# Reshaping a minibinder for a putative acetyltransferase

The target is a putative acetyltransferase from Proteiniclasticum.

Target sequence: MIETERLCLRRFTLEDLEDFYEYAKDPLVGPPAGWKPHESKEESLEILKSFVSSEDIFAMTLKSSGKVIGSLGCHEDRKREYKGGVMIGYVLSSPYWGKGLMSEAVEGLLDYIFLTLGMDLVSAYYYPFNEKSGKVLKKAGLVYEGIIRKCSVLPTGEVVDDVCYSMTREEFFRKRNWL

Starting binder sequence: QTLSERALDNLERPLKETGERIRRLERELKRNGTAEVRDKLRKAKDLYRHLYRHAKKFRKEYYAKQ

Every structure and binding outcome here is a computed prediction rather than a measurement.

## Side chains along the binder's two helices

Is Ala7Leu/Leu51Ala expected to increase the binder's affinity for the target?

No, a decrease is expected relative to the reference, meaning the best design so far, here the starting one. There, Ala7 on helix 1 rests against the target's Leu117, and Leu51 on helix 2 against its Leu115. The variant cannot be placed reliably on the target. Crowding at position 7, lost hydrophobic contact at 51, or both could be responsible.

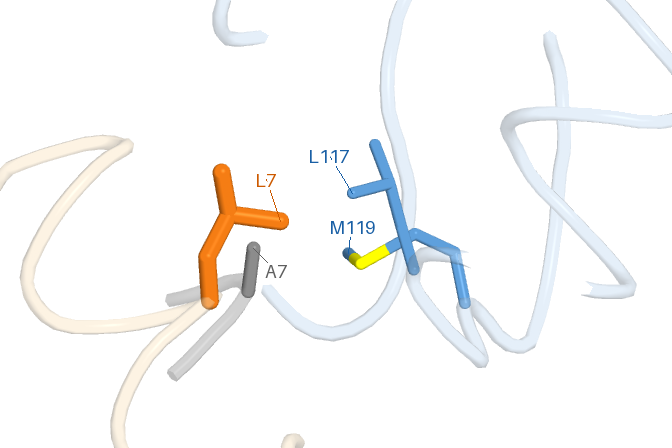
Ala7Leu near target Leu117 and Met119, with the old side chain in gray, the new one in orange and target residues in blue. Here and below, any dashes link polar atoms that lie close in one sampled model; a bond that most other predictions lack is treated as absent in the text.

Would the Lys40Arg variant bind the target better or worse than the reference?

Neither; predicted binding is about the same, and Lys40 stays. Neither lysine nor arginine makes lasting contact with the target from this helix 2 position. A few contacts shift elsewhere, but exchanging one positive side chain for another here seems to matter little.

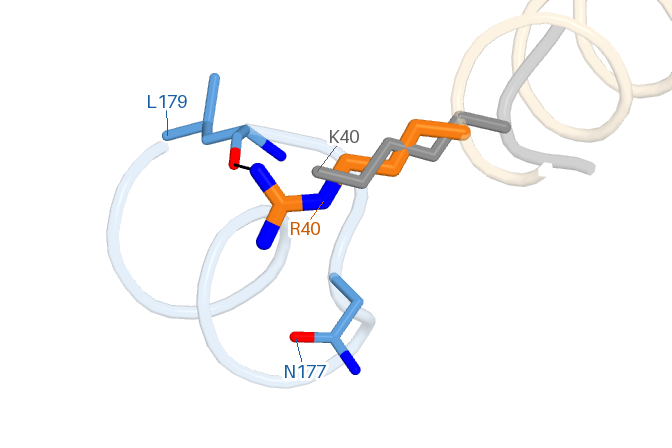
Lys40Arg, shown with target Asn177 and Leu179.

Does the Leu47Ile variant lose or gain affinity relative to the reference?

It is predicted to lose affinity and is set aside. The binder's Leu47 lies against target Leu115 and Trp178, whereas the isoleucine variant has no dependable bound arrangement. Isoleucine is just as large and also hydrophobic, but branches closer to the backbone, so it may fit this surface or the helix less well.

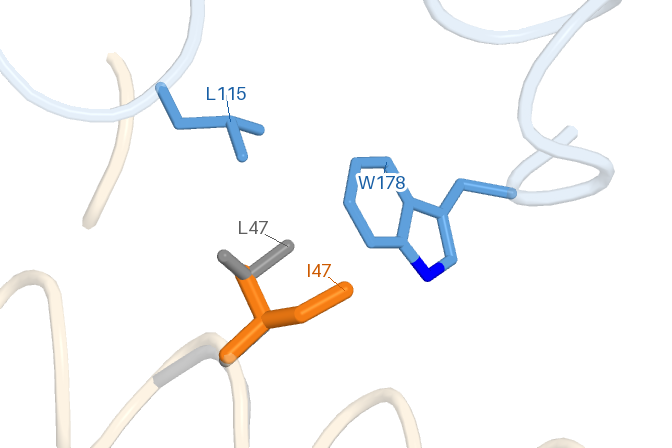
Leu47Ile superimposed on the reference's pose, with target Leu115 and Trp178.

Is Ser4Arg expected to increase affinity for the target?

Yes, an increase is expected, and this variant becomes the reference. The binder's Ser4 forms a hydrogen bond with target Glu55, while Arg4 lies along that glutamate and forms a salt bridge with it. The binder's Lys65 gives up its own bridge to Glu55. A long, positive side chain probably suits this site by offering both contact surface and a complementary charge.

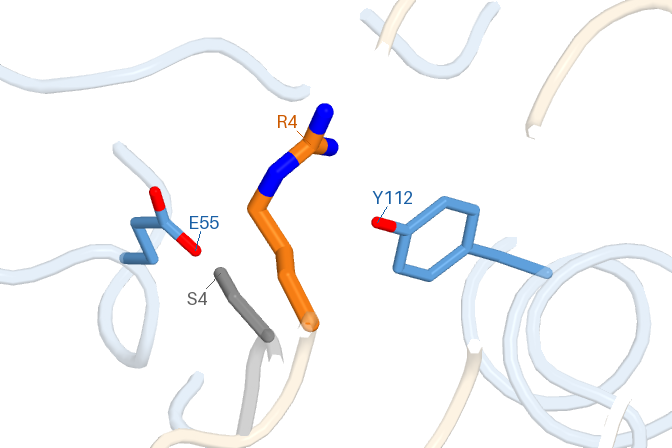
Ser4Arg, shown with target Glu55 and Tyr112.

## The target's surface around Leu115 and Thr116

Would Arg6Gly/Leu47Ile/Leu51Ala bind better or worse than the reference?

Worse, according to the prediction. In the reference, Arg6 hydrogen-bonds to the backbone of target Lys83 and Gly85, Leu47 now meets target Phe173 and Trp178, and Leu51 meets target Leu115. The variant's placement is too uncertain to assign new contacts. Leu47Ile is already unfavorable alone, and a flexible glycine and a shortened side chain at 51 may add to the cost.

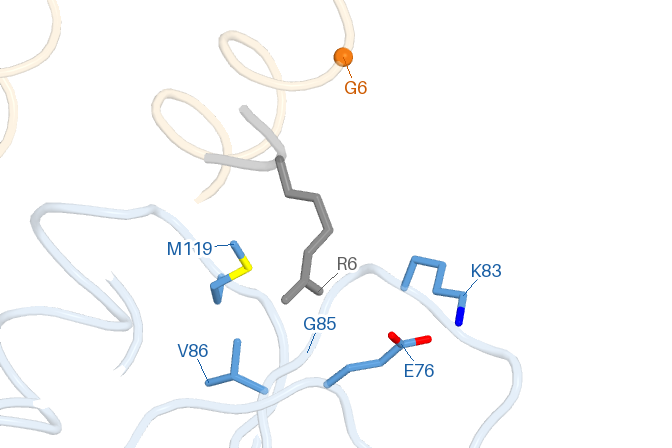
Arg6Gly superimposed on the reference's pose, with target Lys83, Gly85 and Met119.

Does Leu47Ile/Phe58Asn lose or gain affinity?

It loses a great deal of predicted affinity. The reference sets Leu47 against the target's Phe173 and Trp178, and Phe58 against its Thr116; the variant yields no trustworthy complex. The drop exceeds that of Leu47Ile alone on the earlier reference, suggesting that trading the aromatic ring for a small amide does further harm.

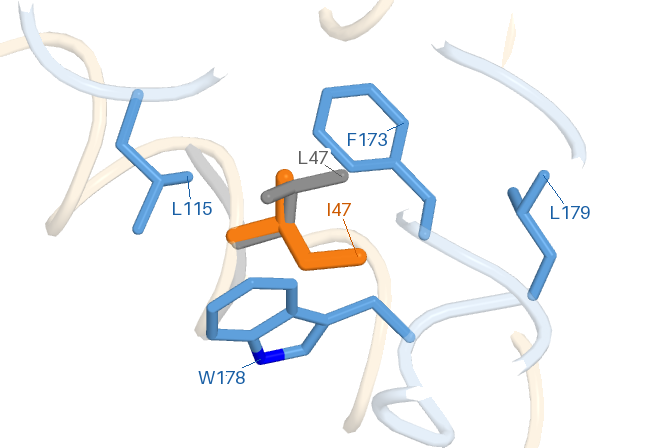
Leu47Ile superimposed on the reference's pose, with target Leu115, Phe173 and Trp178.

Is Arg13Tyr/Leu47Ile/Phe58Tyr expected to raise affinity?

No, a large decrease is expected. Tyr13 removes a positive charge close to target Arg169, and Tyr58 keeps an aromatic ring where Phe58 meets target Thr116. However, the unfavorable isoleucine again replaces Leu47. With no reliable placement for the variant, contacts cannot show how the loss is shared among the mutations.

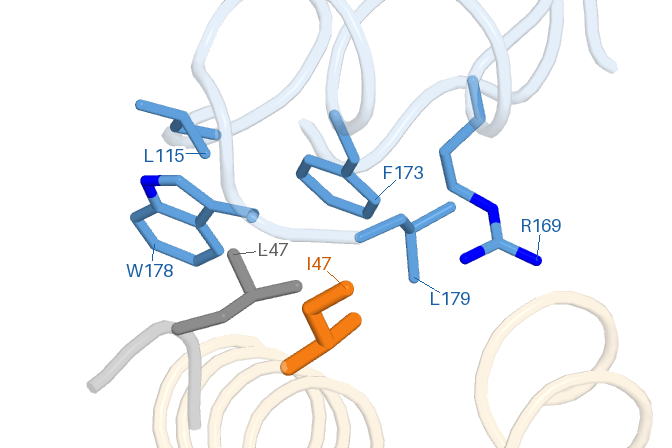
Leu47Ile, shown with target Leu115, Arg169, Phe173 and Trp178.

Would Arg6Gln/Leu11Gln bind better or worse than the reference?

Far better, by prediction, and both mutations join Arg4 in the new reference. The binder's Leu11 only grazes target Thr116, while Gln11 hydrogen-bonds to that residue's backbone. Gln6 gives up arginine's hydrogen bonds and just brushes target Lys83 and Met119. Meanwhile, the binder's Leu3 moves from target Leu117 to Asp56, Cys74 and Val86. An amide can satisfy exposed backbone as leucine cannot, which may explain the gain, though neither mutation is tested alone.

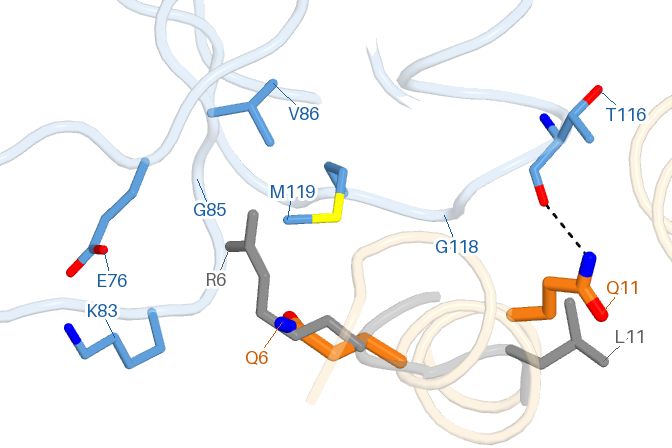
Arg6Gln/Leu11Gln, shown with target Lys83, Gly85, Thr116 and Met119.

## Helix 2, from target Trp178 to Thr116

Does Lys43Phe/His50Leu lose or gain affinity relative to the reference?

It loses predicted affinity. Lys43 touches target Asn177 and Trp178, but Phe43 retains only the tryptophan. Leu50 keeps histidine's contact with Trp178 and adds target Leu115, while the binder's Asp46 loses its hydrogen bond to Trp178. The added hydrophobic surface apparently fails to make up for what is lost.

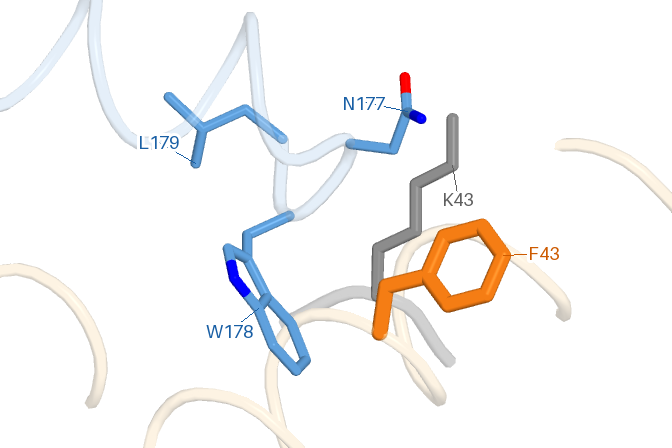
Lys43Phe, shown with target Asn177, Trp178 and Leu179.

Is Lys43Ala/His54Tyr/Phe58Thr expected to increase affinity?

No, a steep decrease is expected. Ala43 keeps target Trp178 but no longer reaches Asn177. Tyr54 still lies against target Leu115 and Thr116, yet lacks histidine's hydrogen bond to the threonine, which Thr58 scarcely reaches in place of the phenylalanine ring. The binder's Leu51 also parts from Leu115. Helix 2 seems to loosen at several points, so no single mutation can be blamed.

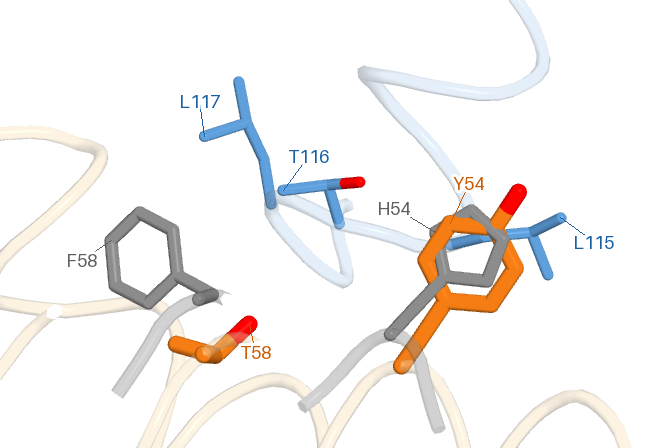
His54Tyr/Phe58Thr, shown with target Leu115, Thr116 and Leu117.

## The start of helix 1

Would Arg4Trp/Asn10Met bind better or worse than the reference?

Neither; modelled binding is about the same, so the reference stands. Trp4 gives up the salt bridge to target Glu55, but rests on Glu55 and target Arg11 and hydrogen-bonds to the glutamate through its own backbone. Met10 exchanges asparagine's contact with target Gly118 for Gly84 and Met119. Gains and losses plausibly cancel.

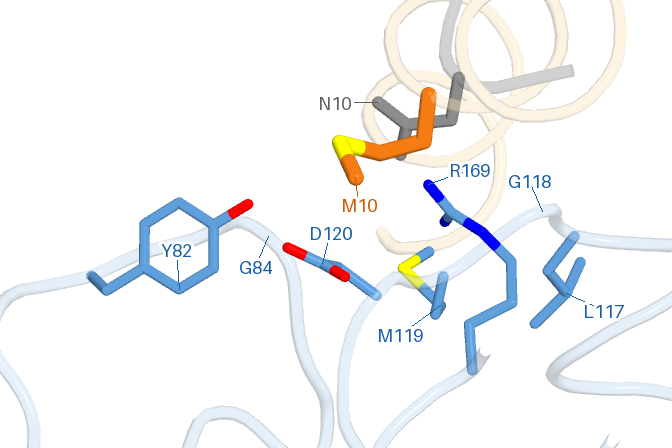
Asn10Met, shown with target Gly84, Gly118 and Met119.

Does Leu3Tyr/His54Gln lose or gain affinity?

It is computed to lose affinity. Tyr3 retains leucine's contacts with target Asp56, Cys74 and Val86 and adds Met119. Gln54 preserves the hydrogen bond to target Thr116 but loses histidine's close fit against Leu115 and Thr116, and the binder's Asp46 separates from target Trp178. A hydrogen bond alone may be insufficient at 54, although the bulkier Tyr3 could also contribute.

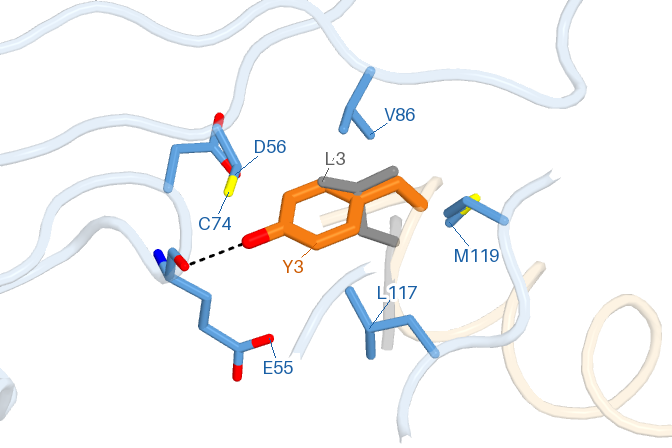
Leu3Tyr, shown with target Asp56, Cys74, Val86 and Met119.

## The target's Gly118 loop and C-terminal tail

Is Pro14Asn/Asp46Glu/His50Val expected to increase affinity?

Yes, an increase is expected, and all three mutations enter the reference. Asn14 keeps proline's contact with target Arg169 and adds a hydrogen bond to the backbone of target Gly118, while the binder's Asn10 gains one to the backbone of target Leu117. Removing a mid-helix proline may also steady helix 1. Glu46 still touches target Trp178, without aspartate's hydrogen bond, and Val50 adds target Leu115 to histidine's Trp178 contact. Leu50 has the same partners in a less favorable variant, so those contacts alone do not assure a gain.

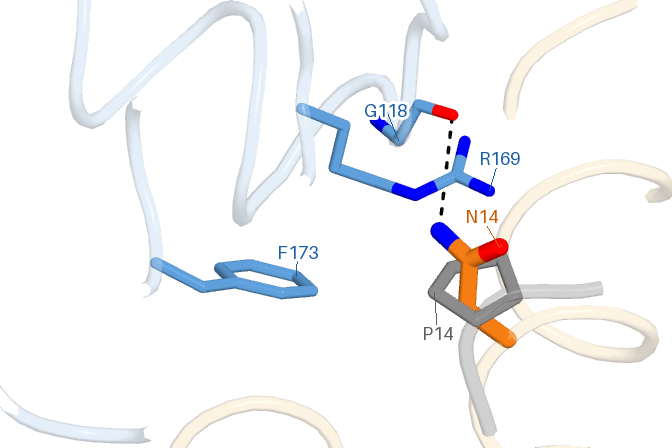
Pro14Asn, shown with target Gly118, Arg169 and Phe173.

Would Lys43Leu/Val50Ile/Phe58Asn bind better or worse than the reference?

Far worse, the prediction indicates. Leu43 only skims target Asn177, Trp178 and Leu179, where lysine sits closely against the first two. Ile50 keeps valine's partners, but Asn58 retains little of phenylalanine's contact with target Thr116. The salt bridge from Arg4 to target Glu55 also disappears. Poorer contact toward both ends of helix 2 is a likely explanation.

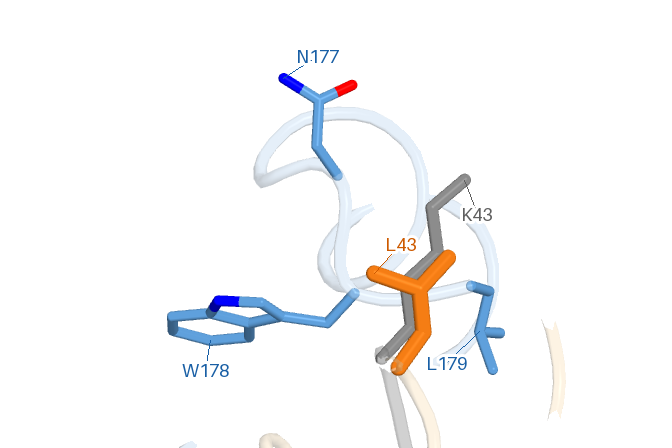
Lys43Leu, shown with target Asn177, Trp178 and Leu179.

Does Ala7Leu on its own lose or gain affinity?

It loses predicted affinity, and Ala7 stays. Both side chains meet target Leu117, but with leucine the binder's Leu3 leaves target Val86 and Met119, and Arg4 no longer lies closely along target Glu55. Despite new hydrogen bonds from binder Arg13 and Asn14, the extra bulk seems to unseat the start of helix 1.

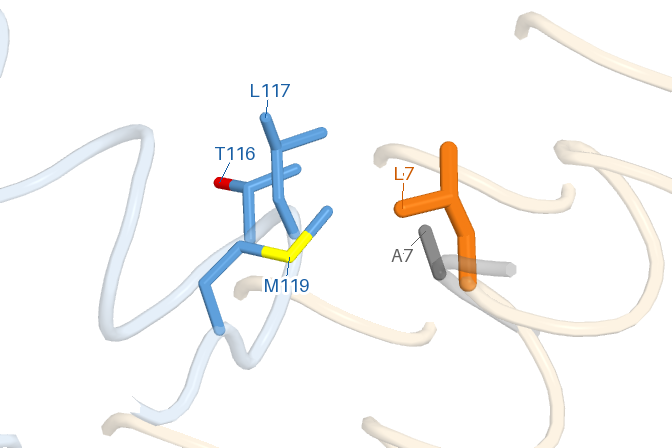
Ala7Leu, shown with target Thr116, Leu117 and Met119.

## The whole interface

The best design overall carries Ser4Arg/Arg6Gln/Leu11Gln/Pro14Asn/Asp46Glu/His50Val. It is predicted to bind far better than the start, with a confidently modelled interface.

Final binder sequence: QTLREQALDNQERNLKETGERIRRLERELKRNGTAEVRDKLRKAKELYRVLYRHAKKFRKEYYAKQ

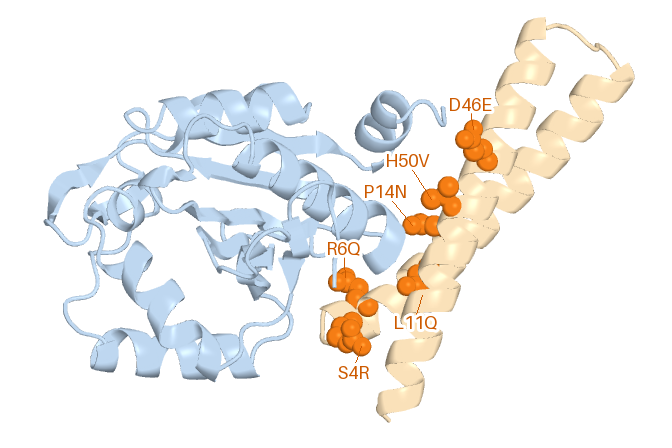
The final complex, with the target in pale blue, the binder in pale orange and side chains that differ from the start as orange spheres.

What does this target want from a binder?

On helix 1, the predictions favor amide side chains that hydrogen-bond to the target's backbone: Gln6, Asn10, Gln11 and Asn14 reach target Lys83, Leu117, Thr116 and Gly118, respectively, though their separate contributions are unresolved. Hydrophobic Leu3 and small Ala7 seat the helix, while Arg4 and Glu17 pair with the opposite charges of target Glu55 and Arg169. Tryptophan at 4 does about as well when accompanied by Met10.

On helix 2, they favor leucine at 47 against target Phe173 and Trp178, with nonpolar Val50 and Leu51 over target Leu115. Lys43 and Glu46 lay long side chains against Trp178. At target Thr116, His54 offers a hydrogen bond and Phe58 an aromatic ring.

The clearest things to avoid are isoleucine at 47 and leucine at 7, each of which lowers predicted affinity alone. Replacing Phe58 accompanies every large drop, and every variant altering Lys43, Leu51 or His54 also fares worse, although the evidence for these four positions comes only from combined mutations.